# Design review: a minibinder for a Saprospiraceae lipocalin-like domain-containing protein

The target is a lipocalin-like domain-containing protein from Saprospiraceae.

Target sequence: MQKLKYMILLASLSIFFGACPYESTVPIDSPQIRIDSQLLGDWKDSKDEKEHYQIKSLDSFIYEIIKYNKDEREETKYNAYISVINTTKFLNLWEIKSDQSNSTYNLYKIEKMDSKLLIISEVTENIIEKFTTSEALKIFISENMHHSFFYNKEKMKLIHY

Starting binder sequence: SMEEENKKENVNARFLLGDLMQAAEDLIEKYIEEGKPEDEEKIERNINIIKEALEIKGVAPKMSLEEKKETAKDLEEFIKMLKQ

Co-folded model of the target and the binder:
Amino acid sequence: MQKLKYMILLASLSIFFGACPYESTVPIDSPQIRIDSQLLGDWKDSKDEKEHYQIKSLDSFIYEIIKYNKDEREETKYNAYISVINTTKFLNLWEIKSDQSNSTYNLYKIEKMDSKLLIISEVTENIIEKFTTSEALKIFISENMHHSFFYNKEKMKLIHY
Amino acid sequence: SMEEENKKENVNARFLLGDLMQAAEDLIEKYIEEGKPEDEEKIERNINIIKEALEIKGVAPKMSLEEKKETAKDLEEFIKMLKQ
């Protein structure tokens, strides 16, 4: 079998998956899960070592996340907090823009979290449903979060340094 | 409510189809890495079936419920063939 035929088929299949993050006007629920000290500190992307994240505590429940690229000196600020659905942890994340304009929430499933490694799965535009209440969003996630289609196939792996 | 049940059935079919497409991608990637043998004609027929279904039906969110179910059945057969 020729590998080229399979690579072409893979490319064809990939056009049916959303690459962009799911954008929600509401979070999964209110902030109620305390800061996990394992998340705090400096992290680098396993695939792009120029991409760095600094995670700090903003208050008892909210993280401040600073994404920066060492070569380009670009800095983006986010706030985030953890929600739990059953036993699965999700991150509600939103950008803090310098012009103070409103941001939507992006959602990530926390696949693994320990002192050295953070693996998260991005919820993507494969999800077309939109919700105006956190209650409806949370029910929808609880019913569908087991589907691999819910997430970007490529996981984010961050390494603590 | 009939309308609410139809919406849930459509969501379930879309997610099932999406999961099967991702499983097919994973298996194809595995075959590329590991050099899977053999029945090249059988594999090519199933690849063509999936390509035709995807080309005709376009973006999965716009597919009818019946189209989603048919495509999911074709993908299940393809995945079964790849696992043999």
């Amino acid at each position: 079998m020729q590998k080229l035929k399979y690579m072409i088929l893979l490319a064809s299949l990939s056009i049916f998956f959303g690459a962009c993050p799911y954008e929600s006007t509401v979070p999964i629920d209110s902030p109620q899960i305390r800061i996990d000290s394992q998340l705090l500190g400096d992290w680098k992307d396993s695939k792009d070592e120029k991409e760095h994240y600094q995670i700090k505590s903003l208050d008892s429940f909210i993280y401040e996340i600073i994404k920066y690229n060492k070569d380009e000196r670009e800095e983006t600020k986010y706030n985030a907090y953890i929600s739990v659905i059953n036993t699965t942890k999700f991150l509600n994340l939103w950008e803090i823009k310098s012009d103070q304009s409103n941001s939507t929430y992006n959602l990530y499933k926390i696949e693994k979290m320990d002192s050295k490694l953070l693996i998260i799965s991005e919820v993507t535009e494969n999800i077309i449903e939109k919700f105006t209440t956190s209650e409806a969003l949370k029910i929808f996630i609880s019913e569908n979060m087991h589907h691999s289609f819910f997430y970007n196939k490529e996981k984010m792996k961050l390494i603590h340094y | 409510s009939m309308e609410e049940e139809n919406k849930k059935e459509n969501v379930n079919a879309r997610f099932l189809l999406g999961d099967l497409m991702q499983a097919a991608e994973d298996l194809i990637e595995k075959y590329i890495e590991e050099g899977k043998p053999e029945d090249e004609e059988k594999i090519e027929r199933n690849i063509n079936i999936i390509k035709e279904a995807l080309e005709i039906k376009g973006v999965a969110p716009k597919m009818s419920l019946e189209e989603k179910k048919e495509t999911a059945k074709d993908l299940e057969e393809f995945i079964k063939m790849l696992k043999q």

All structures and binding effects described here are computed, not measured.

## The target's N-terminal helix and Glu129 loop

Following I47E, the complex is predicted to be about as stable. On the binder's second helix, Ile47 rests against target Leu9, whereas glutamate only grazes target Tyr6. That hydrophobic contact appears dispensable, and the starting binder remains the parent sequence.

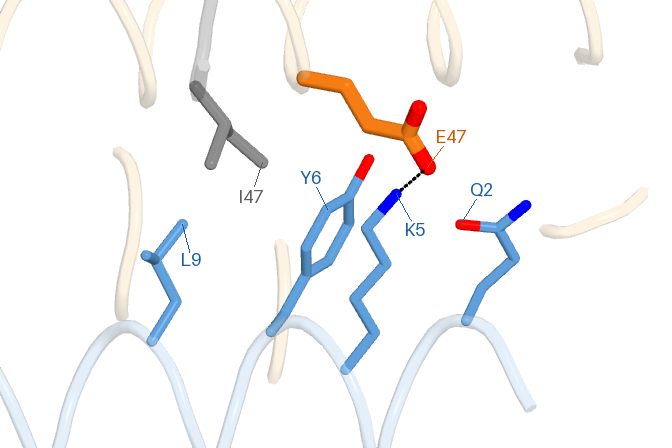
I47E, with the old side chain in gray, the new one in orange, and target Lys5, Tyr6 and Leu9 in blue. Each close-up shows one of several predicted models, with close polar atoms joined by dashes; the text goes by what most predictions agree on, which may be fewer bonds.

I32K, compared with the parent sequence, produces equivalent predicted binding. This first-helix position gives up its packing on target Tyr6. The binder shifts, and its Lys57 gains a salt bridge to target Glu125, which may offset the loss.

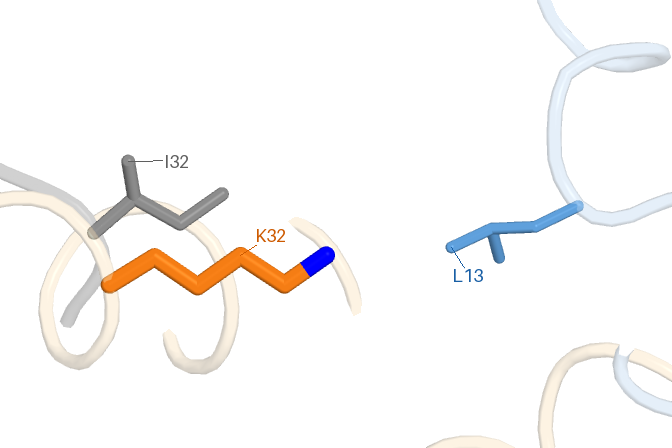
I32K near target Leu13, with the old binder laid onto the new pose.

The design with R14N and E44A is thought to be far less able to bind. In the parent's first helix, Arg14 pairs with target Glu129, lies against Ile128 and hydrogen-bonds to the Asn126 backbone, while binder Glu44 pairs with target Lys5. Both replacements are short and uncharged, but the variant cannot be placed reliably and their effects cannot be separated.

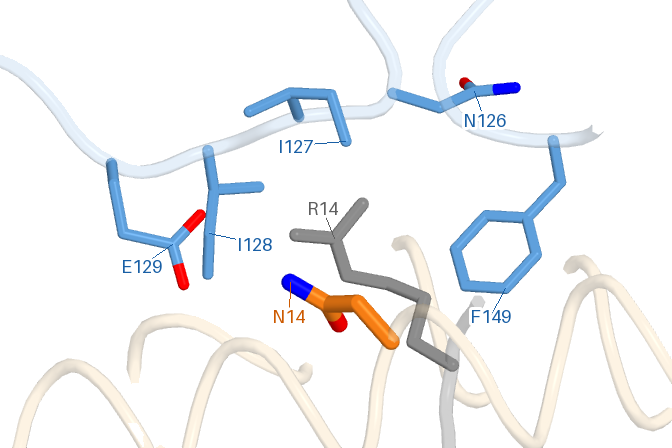
R14N beside target Asn126, Ile128 and Glu129.

For predicted binding, V59I is inconsequential. The pose moves, but neither side chain at this second-helix position keeps a lasting contact with the target.

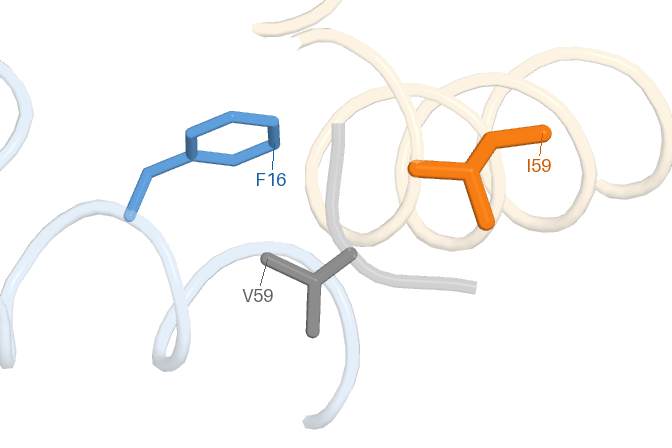
V59I with target Phe16.

## Along the binder's first helix

Following E25W, the modelled complex is about equally stable. Binder Glu25 touches target Leu13 and Phe17 and forms a salt bridge with Lys153. Tryptophan trades the bridge for broader packing that also takes in target Leu10 and Ser14, with no net gain.

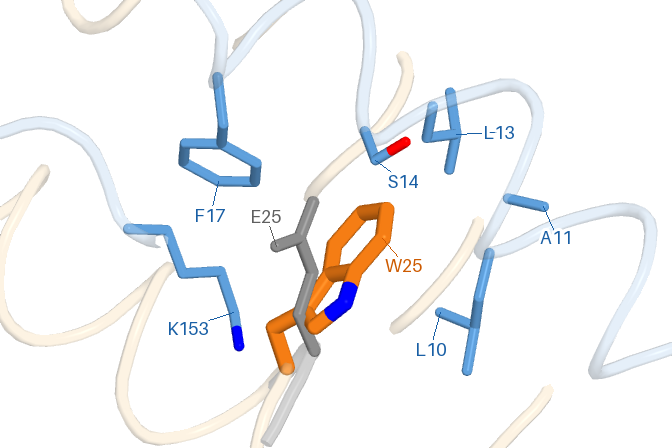
E25W among target Leu10, Leu13, Ser14, Phe17 and Lys153.

V11H with E40W produces much looser predicted binding, with no dependable pose. Binder Val11 only brushes target Glu129, Phe140 and Asn144, and second-helix Glu40 brushes target Lys5. Either ring could crowd its site, but such light contacts do not explain the drop.

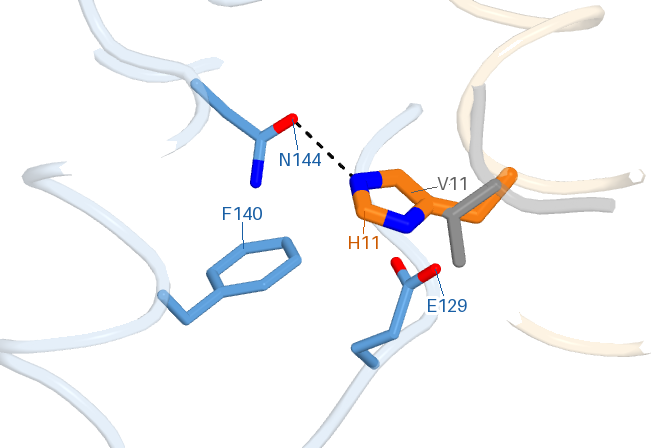
V11H near target Glu129, Phe140 and Asn144.

The E25L design is expected to bind just as well as the parent sequence. Leucine keeps the packing on target Leu13 and Phe17 without the Lys153 salt bridge. Since tryptophan is also tolerated, this position seems not to need a charge.

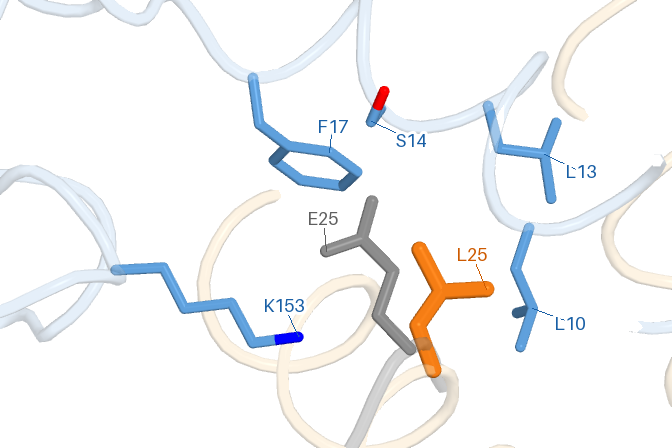
E25L beside target Leu13, Phe17 and Lys153.

For predicted binding, G18W is very harmful. Binder Gly18 lies just within reach of target Phe149, between binder Phe15 and Asp19 and their close contacts with the target. The variant has no trustworthy pose, probably because there is no room for an indole ring.

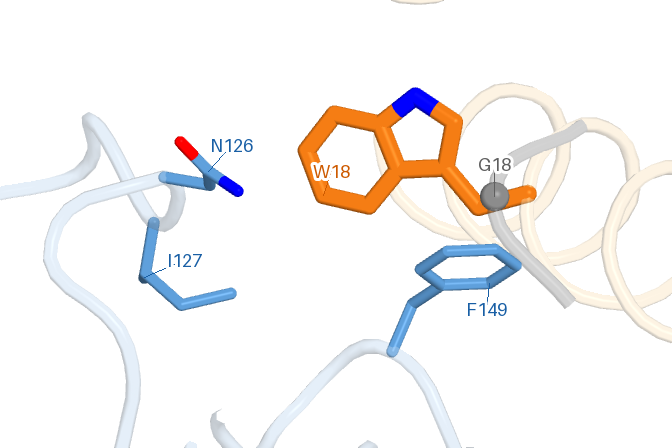
G18W facing target Asn126, Ile127 and Phe149.

Following R14Q and P61F, the complex is predicted to be far less stable, and its arrangement is uncertain. Glutamine cannot reproduce binder Arg14's salt bridge to target Glu129. Phenylalanine adds bulk where second-helix Pro61 skims target Ile128, so either mutation could be responsible.

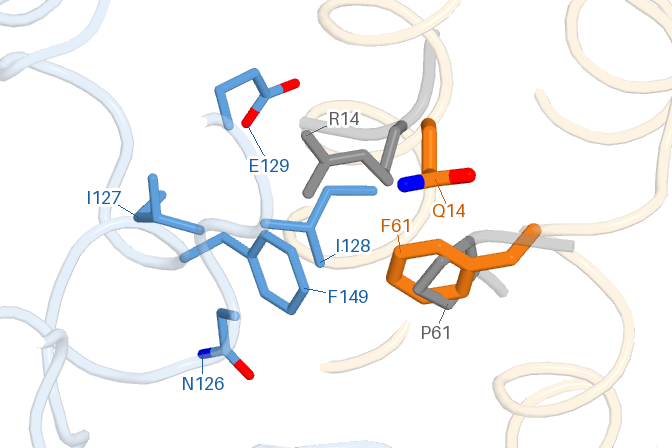
R14Q and P61F near target Asn126, Ile128 and Glu129, with the variant laid onto the earlier design's pose.

Q22Y produces tighter predicted binding. Binder Gln22 offers a hydrogen bond to target Ser148. Tyrosine instead packs against target Phe17, Ser148, Phe149 and Lys153, and hydrogen-bonds to Asn126 and the Tyr151 backbone. A ring tipped with a hydroxyl seems to suit this partly aromatic, partly polar site, even though binder Glu29 loses its salt bridge to target Lys153. This design becomes the parent sequence.

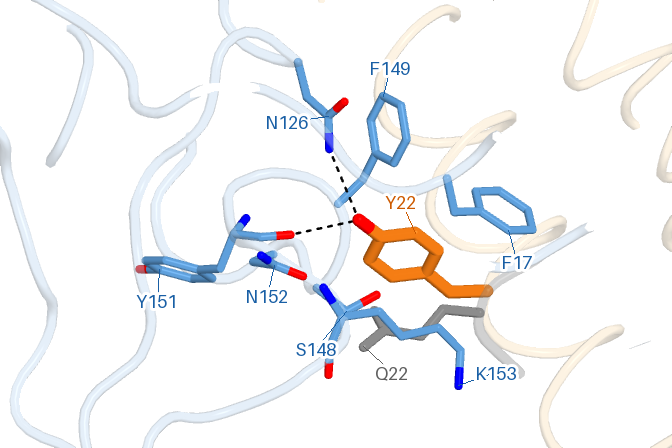
Q22Y among target Phe17, Asn126, Ser148, Phe149, Tyr151 and Lys153.

## The binder's second helix

The E44L design is thought to be just as able to bind. Binder residue 44 exchanges a salt bridge with target Lys5 for packing on Tyr6, and binder Glu25 pairs with target Lys153 again. The Lys5 bridge looks replaceable, and the parent sequence stays.

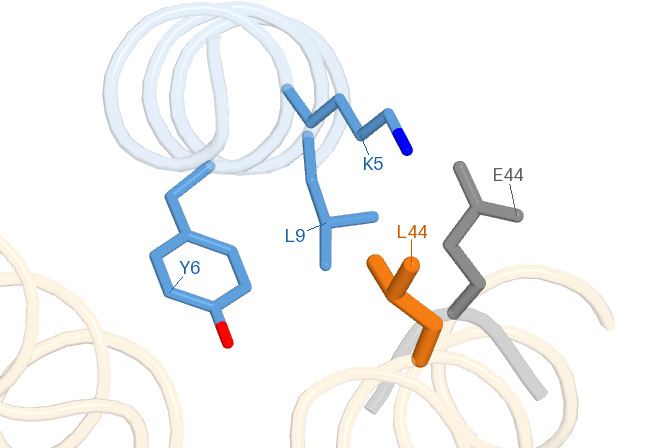
E44L beside target Lys5, Tyr6 and Leu9.

For predicted binding, L54M with G58E is strongly beneficial. Binder Leu54 lies against target Leu13, Phe16 and Phe17, while the more flexible methionine meets Ser12 and Leu13. Residue 58 has no lasting target contact before or after, though replacing glycine may steady the helix. The binder resettles, bringing its Val11 onto target Phe140 and its Leu16 onto target His147, while its Ile50 leaves target Leu13. The gain may come from this new seating, but neither mutation can be credited alone. Both enter the parent sequence.

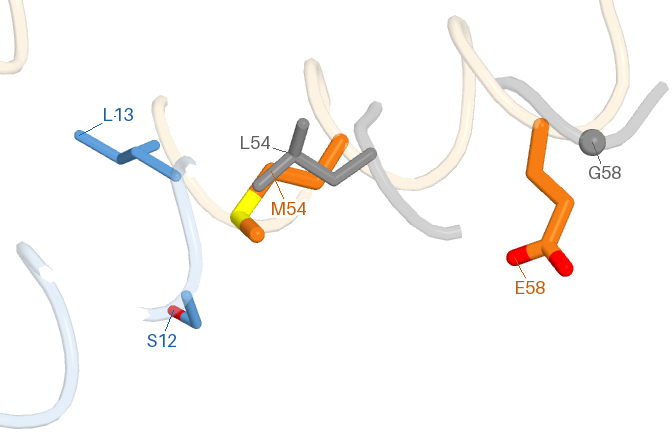
L54M and G58E with target Ser12 and Leu13, the old binder laid onto the new pose.

## Around target Glu129, Phe140 and Phe149

Following R14Y, the modelled complex is less stable. Tyrosine keeps the hydrogen bond to the target's Asn126 backbone and packs on Asn126 and Phe149, but abandons Ile128 and the Glu129 salt bridge. Binder Tyr22 also loses a hydrogen bond to the target's Lys153 backbone. Aromatic packing apparently cannot replace arginine's reach and charge.

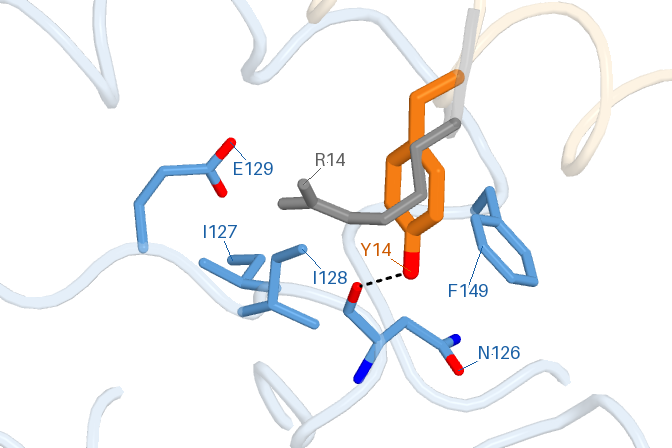
R14Y beside target Asn126, Ile128, Glu129 and Phe149.

V11I, compared with the parent sequence, produces equivalent predicted binding. Isoleucine keeps valine's contact with target Phe140 and also reaches Glu129. The extra carbon fits but brings no evident benefit.

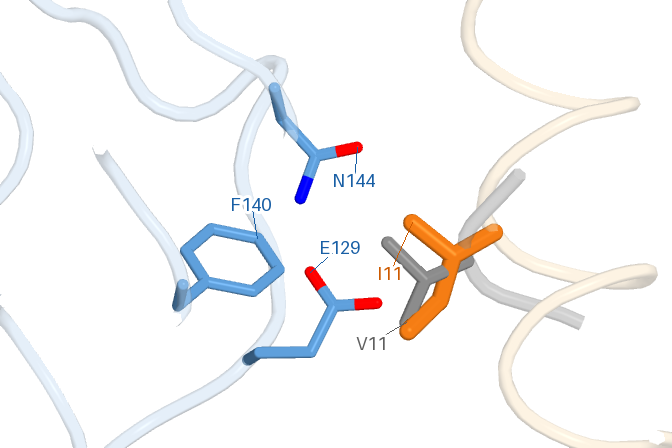
V11I near target Glu129, Phe140 and Asn144.

The design with Y22W and K36D is expected to be far less able to bind. Tryptophan still packs in the site around target Phe149 but loses tyrosine's hydrogen bonds to Asn126 and the backbone of Tyr151 and Lys153. In the binder's loop, Asp36 drops the contact Lys36 makes with target Gln2. The pose shifts, and binder Leu16 leaves target His147. The missing hydroxyl is a plausible cause, though the loop mutation may contribute.

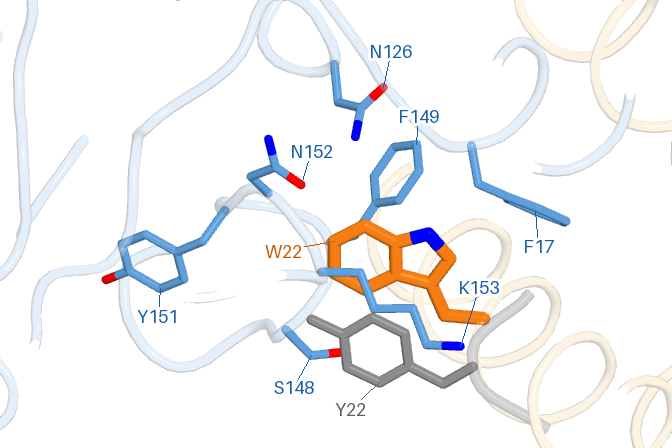
Y22W among target Phe17, Asn126, Phe149 and Lys153, with the old binder laid onto the new pose.

## Around target Glu143, Tyr6 and Ile128

For predicted binding, K8R is beneficial. Near the start of the first helix, binder Lys8 forms a salt bridge with target Glu143, which arginine only grazes, so local contacts do not explain the gain. It may arise farther away, where binder Glu29 regains its bridge to target Lys153 and binder Glu40 packs against and hydrogen-bonds to target Tyr6. The mutation joins the parent sequence.

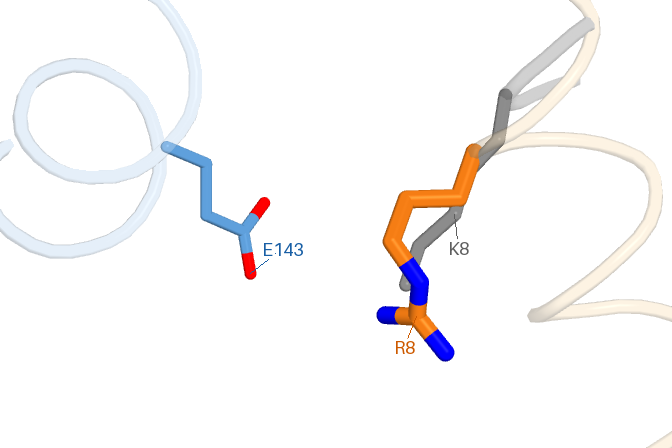
K8R with target Glu143.

Following E40I, the complex is predicted to be far less stable. Isoleucine still packs on target Tyr6 but cannot hydrogen-bond to it. Binder Val11 and Leu16 lose their contacts with target Phe140 and His147, and binder Tyr22 loses its bond to target Asn126. New contacts from binder Glu25 and Lys57 do not appear to compensate. A polar side chain here may help seat the whole binder.

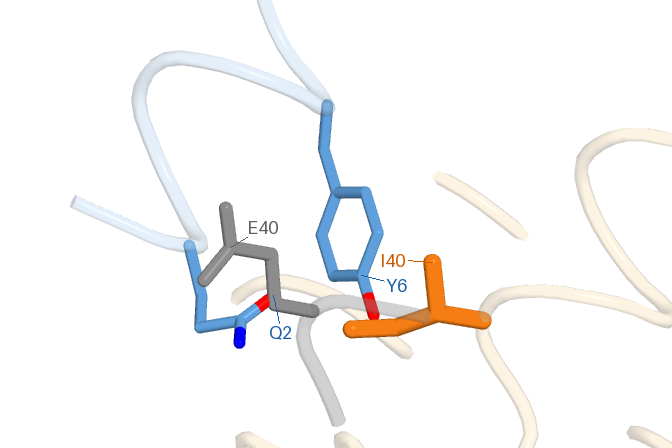
E40I near target Gln2 and Tyr6, with the old binder laid onto the new pose.

R14Q with E33D produces looser predicted binding. Gln14 loses the salt bridge to target Glu129 and only skims Ile128, while Asp33 gives up a faint contact with target Lys3. Binder Tyr22 and Glu40 also lose their hydrogen bonds to target Asn126 and Tyr6. Losing arginine is the likelier cause, given R14Y, although this pair does not isolate it.

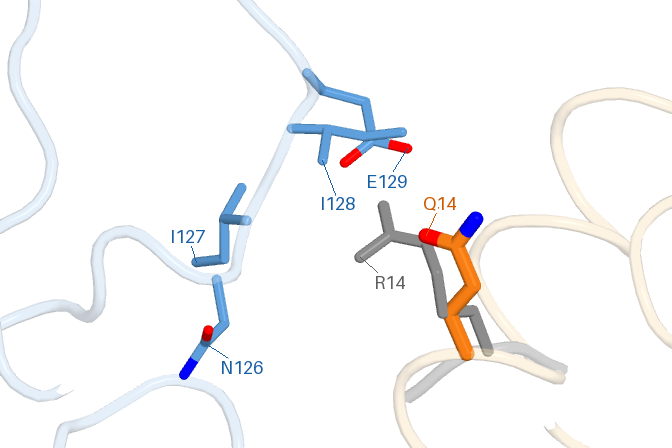
R14Q beside target Asn126, Ile128 and Glu129.

## The interface as a whole

The best design carries K8R, Q22Y, L54M and G58E. It is predicted to bind far better than the starting binder, with a confidently modelled interface.

Final sequence: SMEEENKRENVNARFLLGDLMYAAEDLIEKYIEEGKPEDEEKIERNINIIKEAMEIKEVAPKMSLEEKKETAKDLEEFIKMLKQ

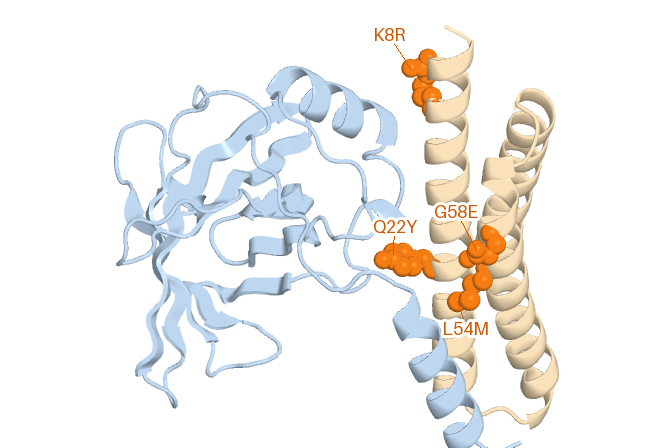
The final complex, with the target in pale blue, the binder in pale orange and the mutated side chains as orange spheres.

The predictions favor a first helix that combines aromatic packing with well-placed polar groups. Binder Phe15 sits among target Ile127, Phe140, Phe149 and Phe150, and binder Asp19 hydrogen-bonds to target His147 and Ser148, although neither position is varied here. Binder position 14 favors arginine, reaching target Glu129. Position 22 favors tyrosine, with its ring against target Phe17 and Phe149 and hydrogen bonds to Asn126 and the Tyr151 backbone. Arginine is preferred to lysine at position 8, perhaps indirectly.

On the second helix, the predictions favor Glu40 as a hydrogen-bond partner for target Tyr6. They also favor Met54, which in the final design lies against target Leu13 and Phe16, paired with Glu58. Binder positions 25, 32, 44, 47 and 59 tolerate the single mutations tried, as position 11 does isoleucine, so added hydrophobic contact alone is not expected to help. The changes to avoid are bulk at Gly18, a hydrophobic replacement for Glu40, loss of Arg14 and, less certainly, loss of the Tyr22 hydroxyl.